# Antibody Fv variants against a Pseudomonas DUF2188 domain-containing protein

The target was a DUF2188 domain-containing protein from Pseudomonas, with the sequence: MTRTRYFQITYRFNNQRHVFVQPDTHMSHADAWYYACLHSGLGLSYRHDQQNDAELQSHAQAGGLIDVSWEELPS

The starting Fv, numbered sequentially along each chain, was: VH: QVQLVQSGAEVKKPGSSVKVSCKASGGDLIYEPNHWVRQAPGQGLEYLGYIMAFVDEINYNEKFKGRVTITADKSTSTAYMELSSLRSEDTAVYYCARLEVDDGDIKVDYWGQGTMVTVSS VL: DVVMTQSPLSLPVTLGQPASISCRSSQSLVDRHGDNELYWFQQRPGQSPRRLIYKASNRDSGVPDRFSGSGSGTDFTLKISRVEAEDVGVYYCMQGFGDIRTFGQGTKLEIK

The predicted pose of the binder on its target:
Amino acid sequence: MTRTRYFQITYRFNNQRHVFVQPDTHMSHADAWYYACLHSGLGLSYRHDQQNDAELQSHAQAGGLIDVSWEELPS
Amino acid sequence: QVQLVQSGAEVKKPGSSVKVSCKASGGDLIYEPNHWVRQAPGQGLEYLGYIMAFVDEINYNEKFKGRVTITADKSTSTAYMELSSLRSEDTAVYYCARLEVDDGDIKVDYWGQGTMVTVSS
Amino acid sequence: DVVMTQSPLSLPVTLGQPASISCRSSQSLVDRHGDNELYWFQQRPGQSPRRLIYKASNRDSGVPDRFSGSGSGTDFTLKISRVEAEDVGVYYCMQGFGDIRTFGQGTKLEIK
């Protein structure tokens, strides 16, 4: 059975640093960009129905979202 | 088993502030947000915001931004919600809640017992 | 802002009969894993809310199997196969897709 793991995600948006905790069963850089985009508010108006991961990252960066990183938190 | 215990009922005058506490016991969900919800008499549930205390991440429903302040004290496992510039329409029961779910585990939510705040002149 | 709309707002039901409550969101609630971030709560008179259904179709622990959830995307339904007296109360849907949760208006279930 997969279990919930917790990941701290950090990003910058409009020159401000943001941090949040994202529960998931795994995390990739693509996942982290998706979650950061959603957390920043850019993702609410931008649907993934026609977006691949590279296109999502490029669009988010054009919107001012940069420096996405993540680390897994201890259980 | 987690329990959320809230501070007692309050009667306040318009223009004042109220601060409601929510203490977690019986376990600690350190990576999960503490949510705040209110309910005016005879009305539906209205979301106020949350704090994720581990990284001090806080978000407010835009309707209450500027009047609501949510904080936490990790050392006591207690979250707080403060509402300022009170009006009669802020009369409500205020709840704290833990609403997250884990895949593969037993799933339950946790709600405090509610704190009645009455705003009257 | 994700708006949640419930219908009906008042639901009188004869004991032993089925009940159905609809909830519609202003945008898709499907997350990156394909799960619907839609939740159902019950509030009995004088009590705190209690979650019944998580991620559209899964019962919380201890919830009777007469409660079931279905739907995806923007349209969701809570069903009670046979209404019992203890089911009286108000039922709320809630979206958990965005960081700020939003609730439907509530559906008051009562015995006629």
């Amino acid at each position: 059975m997969t279990r919930t793991r917790y990941f701290q995600i950090t990003y910058r948006f409009n020159n401000q640093r943001h941090v949040f905790v994202q529960p998931d069963t795994h995390m990739s850089h693509a996942d982290a960009w998706y979650y950061a985009c959603l957390h920043s508010g850019l993702g609410l108006s931008y649907r993934h129905d026609q977006q691949n991961d590279a296109e999502l990252q490029s669009h988010a960066q054009a919107g001012g979202l940069i420096d996405v990183s993540w680390e897994e938190l201890p259980s | 088993q987690v329990q959320l215990v809230q501070s007692g009922a309050e009667v306040k005058k318009p223009g004042s502030s109220v601060k409601v506490s929510c203490k977690a016991s019986g376990g600690d969900l350190i990576y999960e947000p503490n949510h705040w919800v209110r309910q005016a008499p005879g009305q539906g549930l209205e979301y106020l915001g949350y704090i994720m205390a581990f990284v001090d991440e806080i978000n407010y429903n835009e309707k209450f931004k500027g009047r609501v302040t949510i904080t936490a004290d990790k050392s006591t496992s207690t979250a707080y919600m403060e509402l300022s510039s009170l009006r009669s329409e802020d009369t409500a029961v205020y709840y704290c809640a833990r609403l997250e779910v884990d895949d593969g585990d037993i799933k339950v939510d946790y709600w405090g017992q509610g704190t009645m705040v009455t705003v009257s002149s | 802002d994700v708006v949640m709309t419930q219908s009906p707002l008042s639901l009188p039901v004869t004991l032993g009969q089925p009940a159905s409550i609809s909830c519609r969101s202003s945008q898709s609630l499907v997350d990156r894993h394909g799960d619907n971030e839609l939740y159902w709560f019950q509030q009995r008179p004088g009590q705190s809310p209690r979650r019944l259904i998580y991620k559209a179709s899964n019962r919380d622990s201890g919830v009777p199997d007469r409660f079931s959830g279905s739907g995806s995307g923007t349209d969701f339904t809570l069903k009670i196969s046979r209404v019992e007296a203890e089911d009286v109360g108000v039922y709320y849907c809630m979206q958990g897709f965005g960081d700020i949760r939003t609730f439907g208006q509530g559906t008051k279930l009562e015995i006629k």

All structures and binding outcomes came from computational prediction, and none was measured.

## VH Y31L

According to the prediction, VH Y31L made the binder far worse at holding the target. In the starting design, this CDR-H1 tyrosine lay against target Y6, L73 and P74 and hydrogen-bonded to the P74 backbone. The leucine variant could not be placed reliably on the target. Leucine is hydrophobic but has neither a ring nor a hydroxyl, and either loss may have mattered.

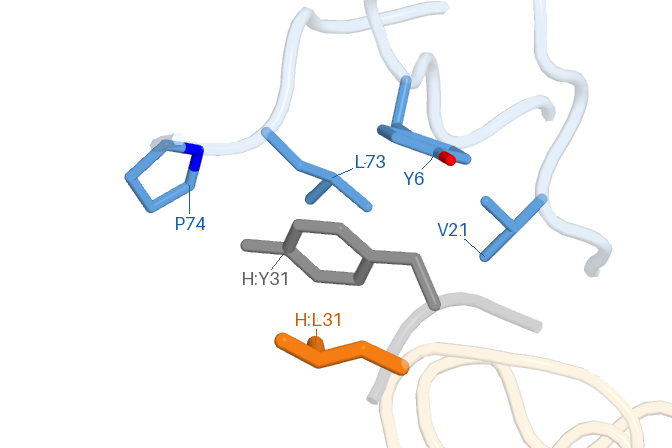
VH Y31L laid onto the earlier pose, with the old side chain in gray, the new one in orange and target Y6, V21, L73 and P74 in blue. In every panel, a dashed line is a polar contact in that particular model; the text counts only contacts that most of the models share.

## VH Y31S

With VH Y31S swapped in, the Fv ended up a much weaker predicted binder, and no dependable pose emerged. Serine retains a hydroxyl, but it was probably too short to reach the target P74 backbone or to cover target Y6 and L73 as tyrosine had.

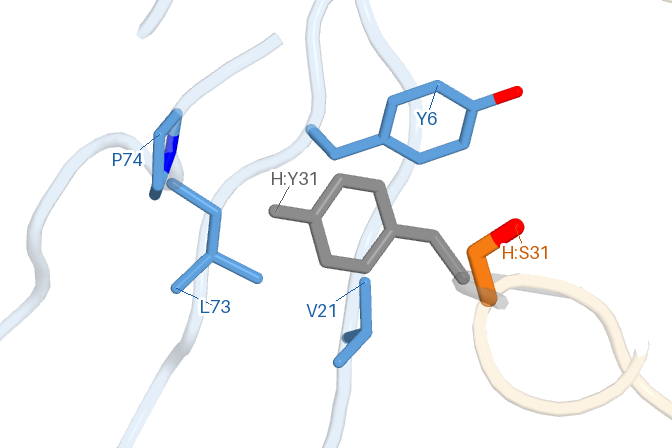
VH Y31S laid onto the earlier pose, beside target Y6, V21, L73 and P74.

## VH V101E

Computed scoring placed VH V101E far below the running best. The CDR-H3 valine had only grazed target T4, and the variant had no reliable pose, so the contacts did not explain a loss this large. A charge here may have disturbed the loop's conformation.

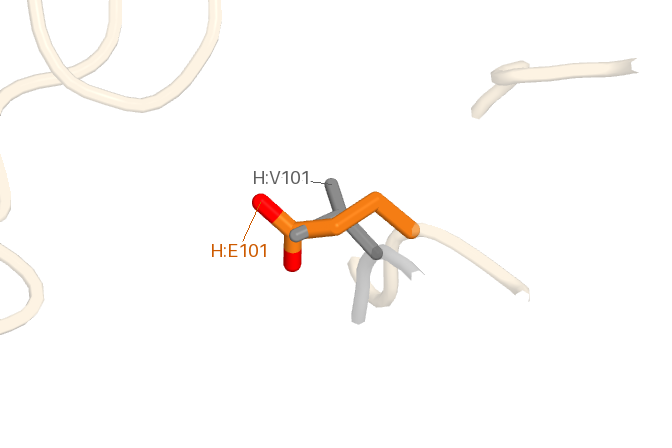
VH V101E laid onto the earlier pose, with no target residue close enough to be drawn.

## VH E57D

The prediction indicated that VH E57D greatly loosened the binder's hold on the target. The CDR-H2 glutamate had rested against target F20 and H39 and hydrogen-bonded to H39, whereas the variant's placement was uncertain. Aspartate has the same charge but is one methylene shorter, so reach may have mattered, at least with the rest of the interface as it then stood.

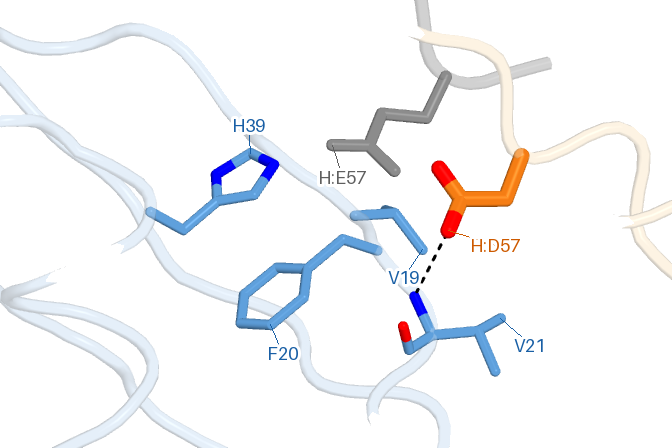
VH E57D with target V19, F20, V21 and H39.

## VH Y50Q

Swapping in VH Y50Q gave a weaker binder in the model. The CDR-H2 tyrosine had made only marginal contact with target H39, and glutamine made no consistent target contact. A new hydrogen bond from VH D102 to target T4 did not make up the difference. The ring may have supported neighbouring binder residues, since its direct contact explained little.

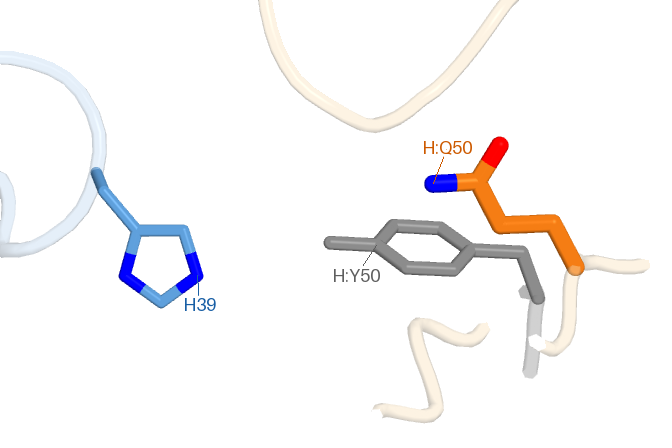
VH Y50Q with target H39.

## VH E57I

VH E57I scored far below the running best in predicted binding and yielded no trustworthy pose. Isoleucine could in principle pack near target F20, but its side chain cannot replace the glutamate's hydrogen bond to target H39. Hydrophobic bulk alone therefore seemed insufficient here.

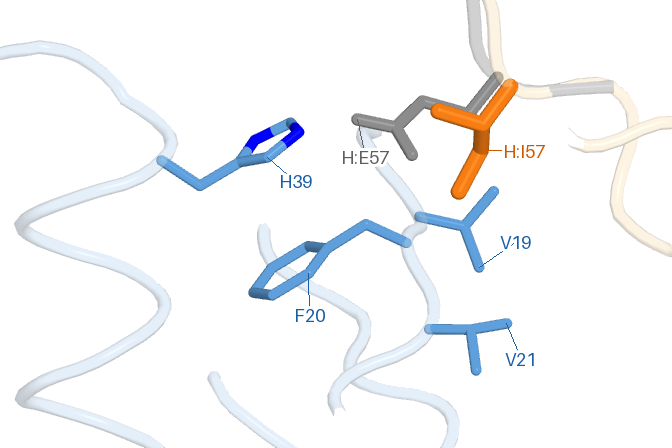
VH E57I laid onto the earlier pose, beside target V19, F20, V21 and H39.

## VH Y31I

As modelled, VH Y31I left the binder much less able to hold the target. The tyrosine's contacts with target Y6, L73 and P74 gave way to an uncertain pose. Leucine, serine and isoleucine had all fared badly, which suggested that this site favored a broad ring, perhaps together with a hydroxyl at its tip. The starting design remained the running best.

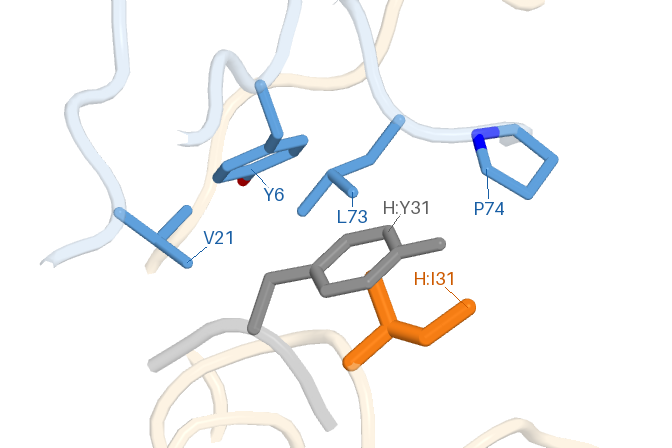
VH Y31I with target Y6, V21, L73 and P74.

## VH M52T

With VH M52T in place, the Fv became a stronger predicted binder. Both methionine and threonine at this CDR-H2 position packed against V21 in a target strand, so the contacts did not account for the gain. The shorter, β-branched threonine may have made that contact with less crowding or less loss of flexibility. The swap was carried forward.

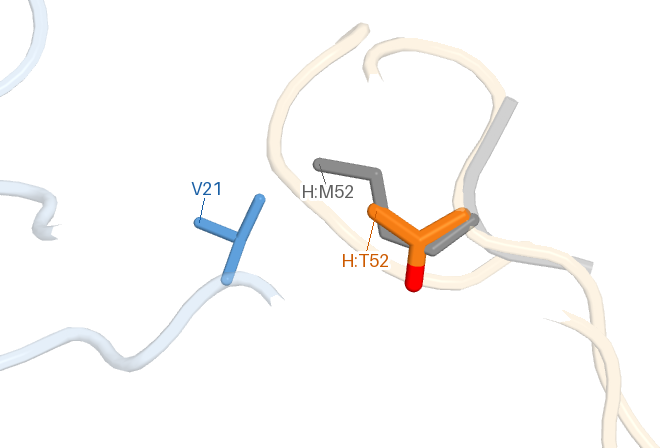
VH M52T with target V21.

## VL D99F

Scoring of the modelled complex put VL D99F above the running best. The CDR-L3 aspartate had scarcely reached target H39, whereas phenylalanine packed against F20 in a target strand and L38 and H39 in a target helix. An aromatic ring probably suited this largely nonpolar patch better than a small carboxylate, which is costly to remove from water. The running best now carried VH M52T/VL D99F.

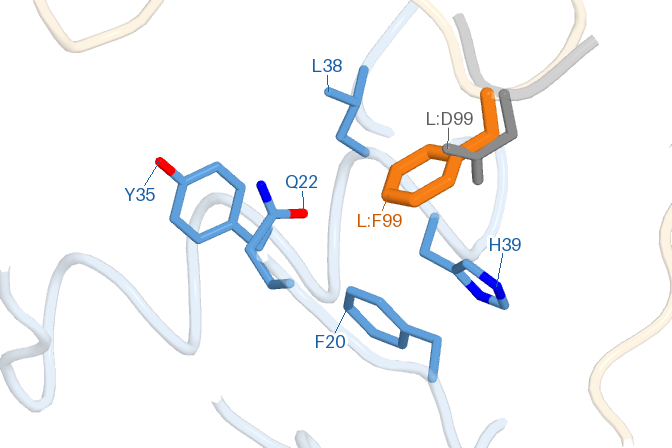
VL D99F with target F20, Q22, Y35, L38 and H39.

## VH F54Y

According to the prediction, VH F54Y made the binder neither better nor worse at holding the target. Both rings at this CDR-H2 position lay against target L73, and the added hydroxyl gained no hydrogen bond to the target. The shared ring appeared to supply the useful contact, and phenylalanine was retained.

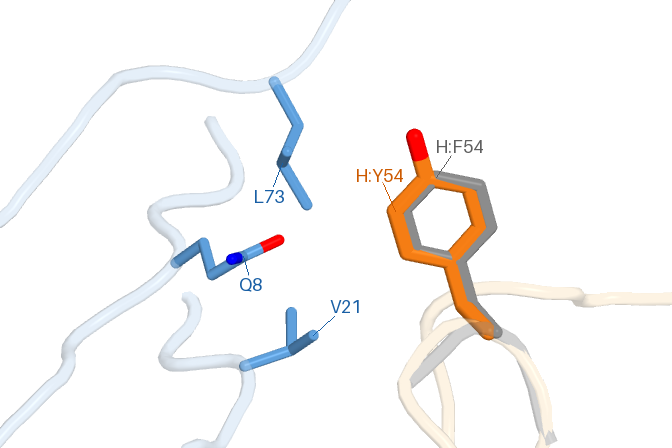
VH F54Y with target Q8, V21 and L73.

## VH E57D in the VH M52T/VL D99F background

When VH E57D was swapped into this background, the Fv was predicted to bind much like the running best. Aspartate preserved the packing against target F20 and H39 and the hydrogen bond to H39.

The same swap had been very costly in the starting design. VL F99 now also touched target F20 and H39 and may have steadied the region enough to accommodate a shorter acid. VH M52T was present too, however, so the tolerance could not be assigned to either swap alone. Glutamate was kept.

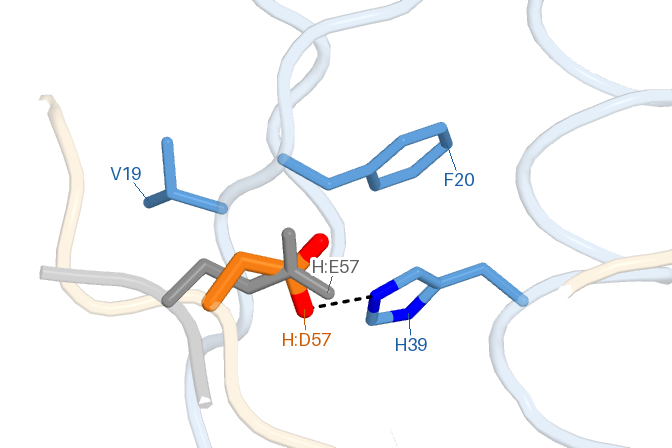
VH E57D with target V19, F20 and H39.

## VL R32G

The computed ranking placed VL R32G far below the running best. The CDR-L1 arginine had packed against target D31 and Y34 and formed salt bridges with target D31 and D53, all in helices. Glycine only brushed target Y34, Y46 and L56, and the binder shifted.

In the new pose, VL H33 lost its packing and hydrogen bond with target D24, and VL F99 lost contact with target F20. Meanwhile, VH D28 met target Y6, VH Y31 met target V21, and VH Y50 hydrogen-bonded to target H39. These gains did not compensate, suggesting that the arginine helped anchor VL on an acidic surface. It was retained.

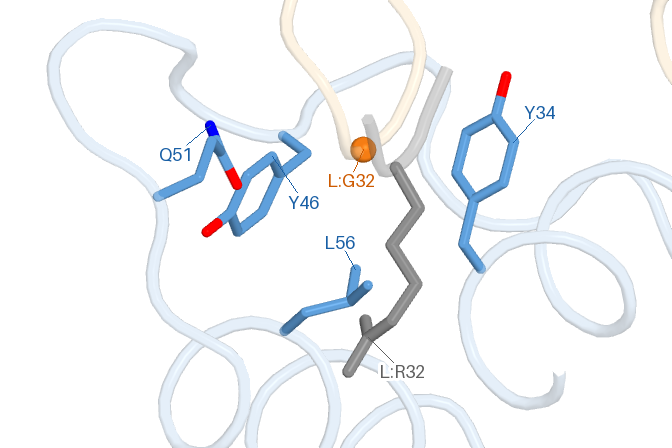
VL R32G with the old binder laid onto the new pose, beside target Y34, Y46, Q51 and L56.

## VH D103S

In the prediction, VH D103S left the binder's hold on the target about unchanged. In the running best, the CDR-H3 aspartate packed against target R3 and hydrogen-bonded to the backbone of target R3 and T4. Serine packed against both residues and formed a backbone hydrogen bond to T4. This target loop apparently did not need a negative charge at that position, but the swap was not adopted.

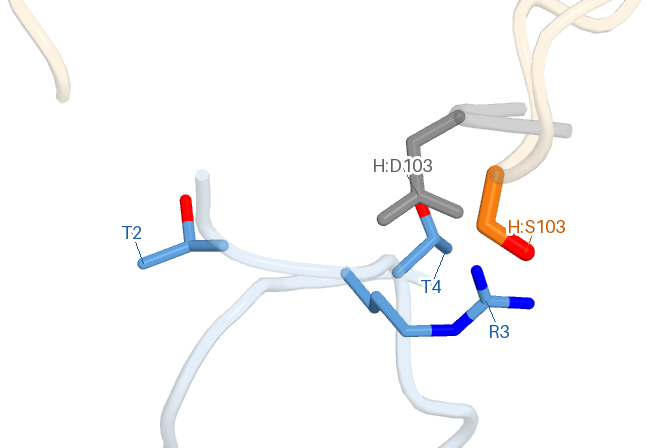
VH D103S with target T2, R3 and T4.

## VL H33E

Swapping in VL H33E produced a binder expected to be weaker. The CDR-L1 histidine had packed against target D24 and hydrogen-bonded to it. Glutamate instead brought a negative charge close to target D24 and D31, so repulsion and the lost hydrogen bond probably both contributed. Histidine was kept.

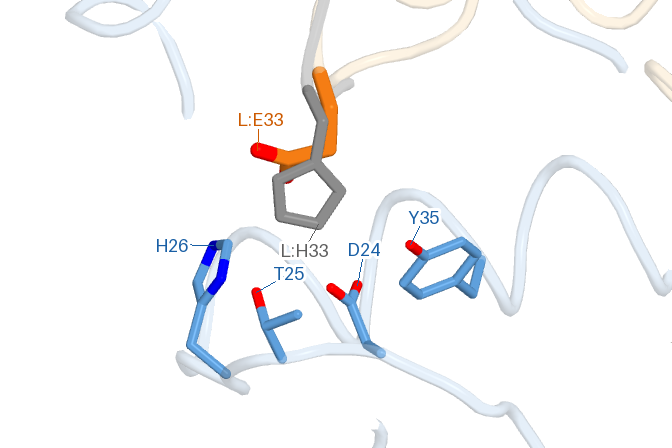
VL H33E with target D24, T25, H26 and Y35.

## VL S28K

Predicted scoring set VL S28K about level with the running best. The CDR-L1 serine had only skimmed target H48, and lysine made similarly faint contact with target D49. No salt bridge appeared despite the opposite charges, perhaps because the lysine remained mostly in solvent at the edge of the interface. The swap was not carried forward.

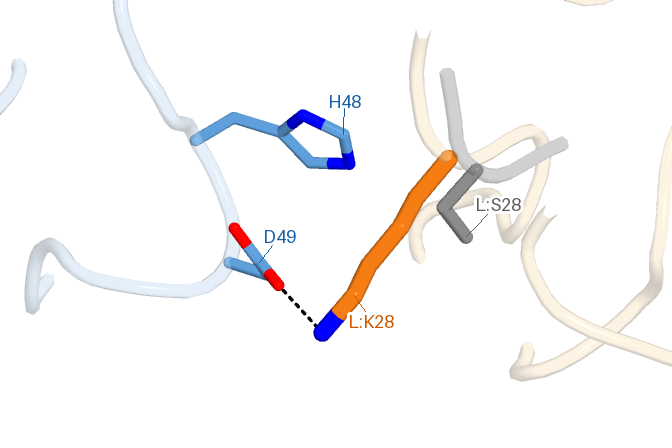
VL S28K with target H48 and D49.

## VH M52T/VL D99F and the target's predicted preferences

The best design overall carried VH M52T/VL D99F. It was predicted to bind far better than the starting Fv, and its interface was modelled with confidence. Its sequence was: VH: QVQLVQSGAEVKKPGSSVKVSCKASGGDLIYEPNHWVRQAPGQGLEYLGYITAFVDEINYNEKFKGRVTITADKSTSTAYMELSSLRSEDTAVYYCARLEVDDGDIKVDYWGQGTMVTVSS VL: DVVMTQSPLSLPVTLGQPASISCRSSQSLVDRHGDNELYWFQQRPGQSPRRLIYKASNRDSGVPDRFSGSGSGTDFTLKISRVEAEDVGVYYCMQGFGFIRTFGQGTKLEIK

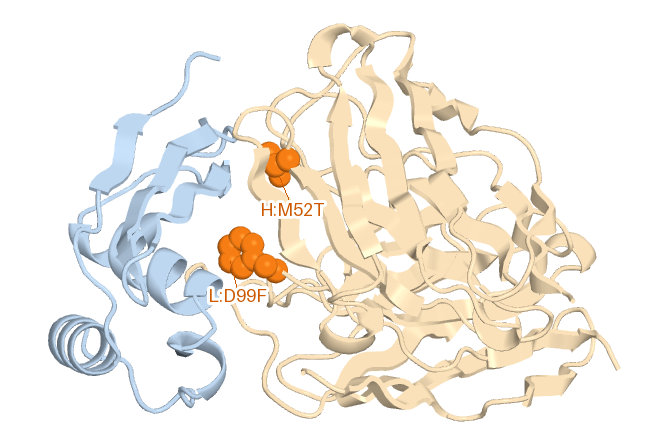
The whole final complex, with the target in pale blue, the binder in pale orange and the side chains changed by VH M52T/VL D99F as orange spheres.

On VH, the predictions favored tyrosine at position 31, against target Y6, L73 and P74, and threonine over methionine at position 52, against target V21. Either phenylalanine or tyrosine served at VH 54, while VH V55, which was never varied, covered target Q8 and V19 to V21. VH 57 did best with an acid able to hydrogen-bond to target H39. Glutamate was the safer choice, because aspartate matched it only in the improved background.

On VL, the predictions favored phenylalanine at position 99 against target F20, L38 and H39, with VL F97 also resting on target L38. The acidic surface formed by target D24, D31 and D53 was best met by arginine at VL 32 and a hydrogen-bonding histidine at VL 33.

The predictions argued against aliphatic or small residues at VH 31, isoleucine at VH 57, glycine at VL 32 and a negative charge at VL 33. They also disfavored glutamine at VH 50 and glutamate at VH 101, although the original residues hardly met the target. Serine at VH 103 and lysine at VL 28 were tolerated without predicted gain.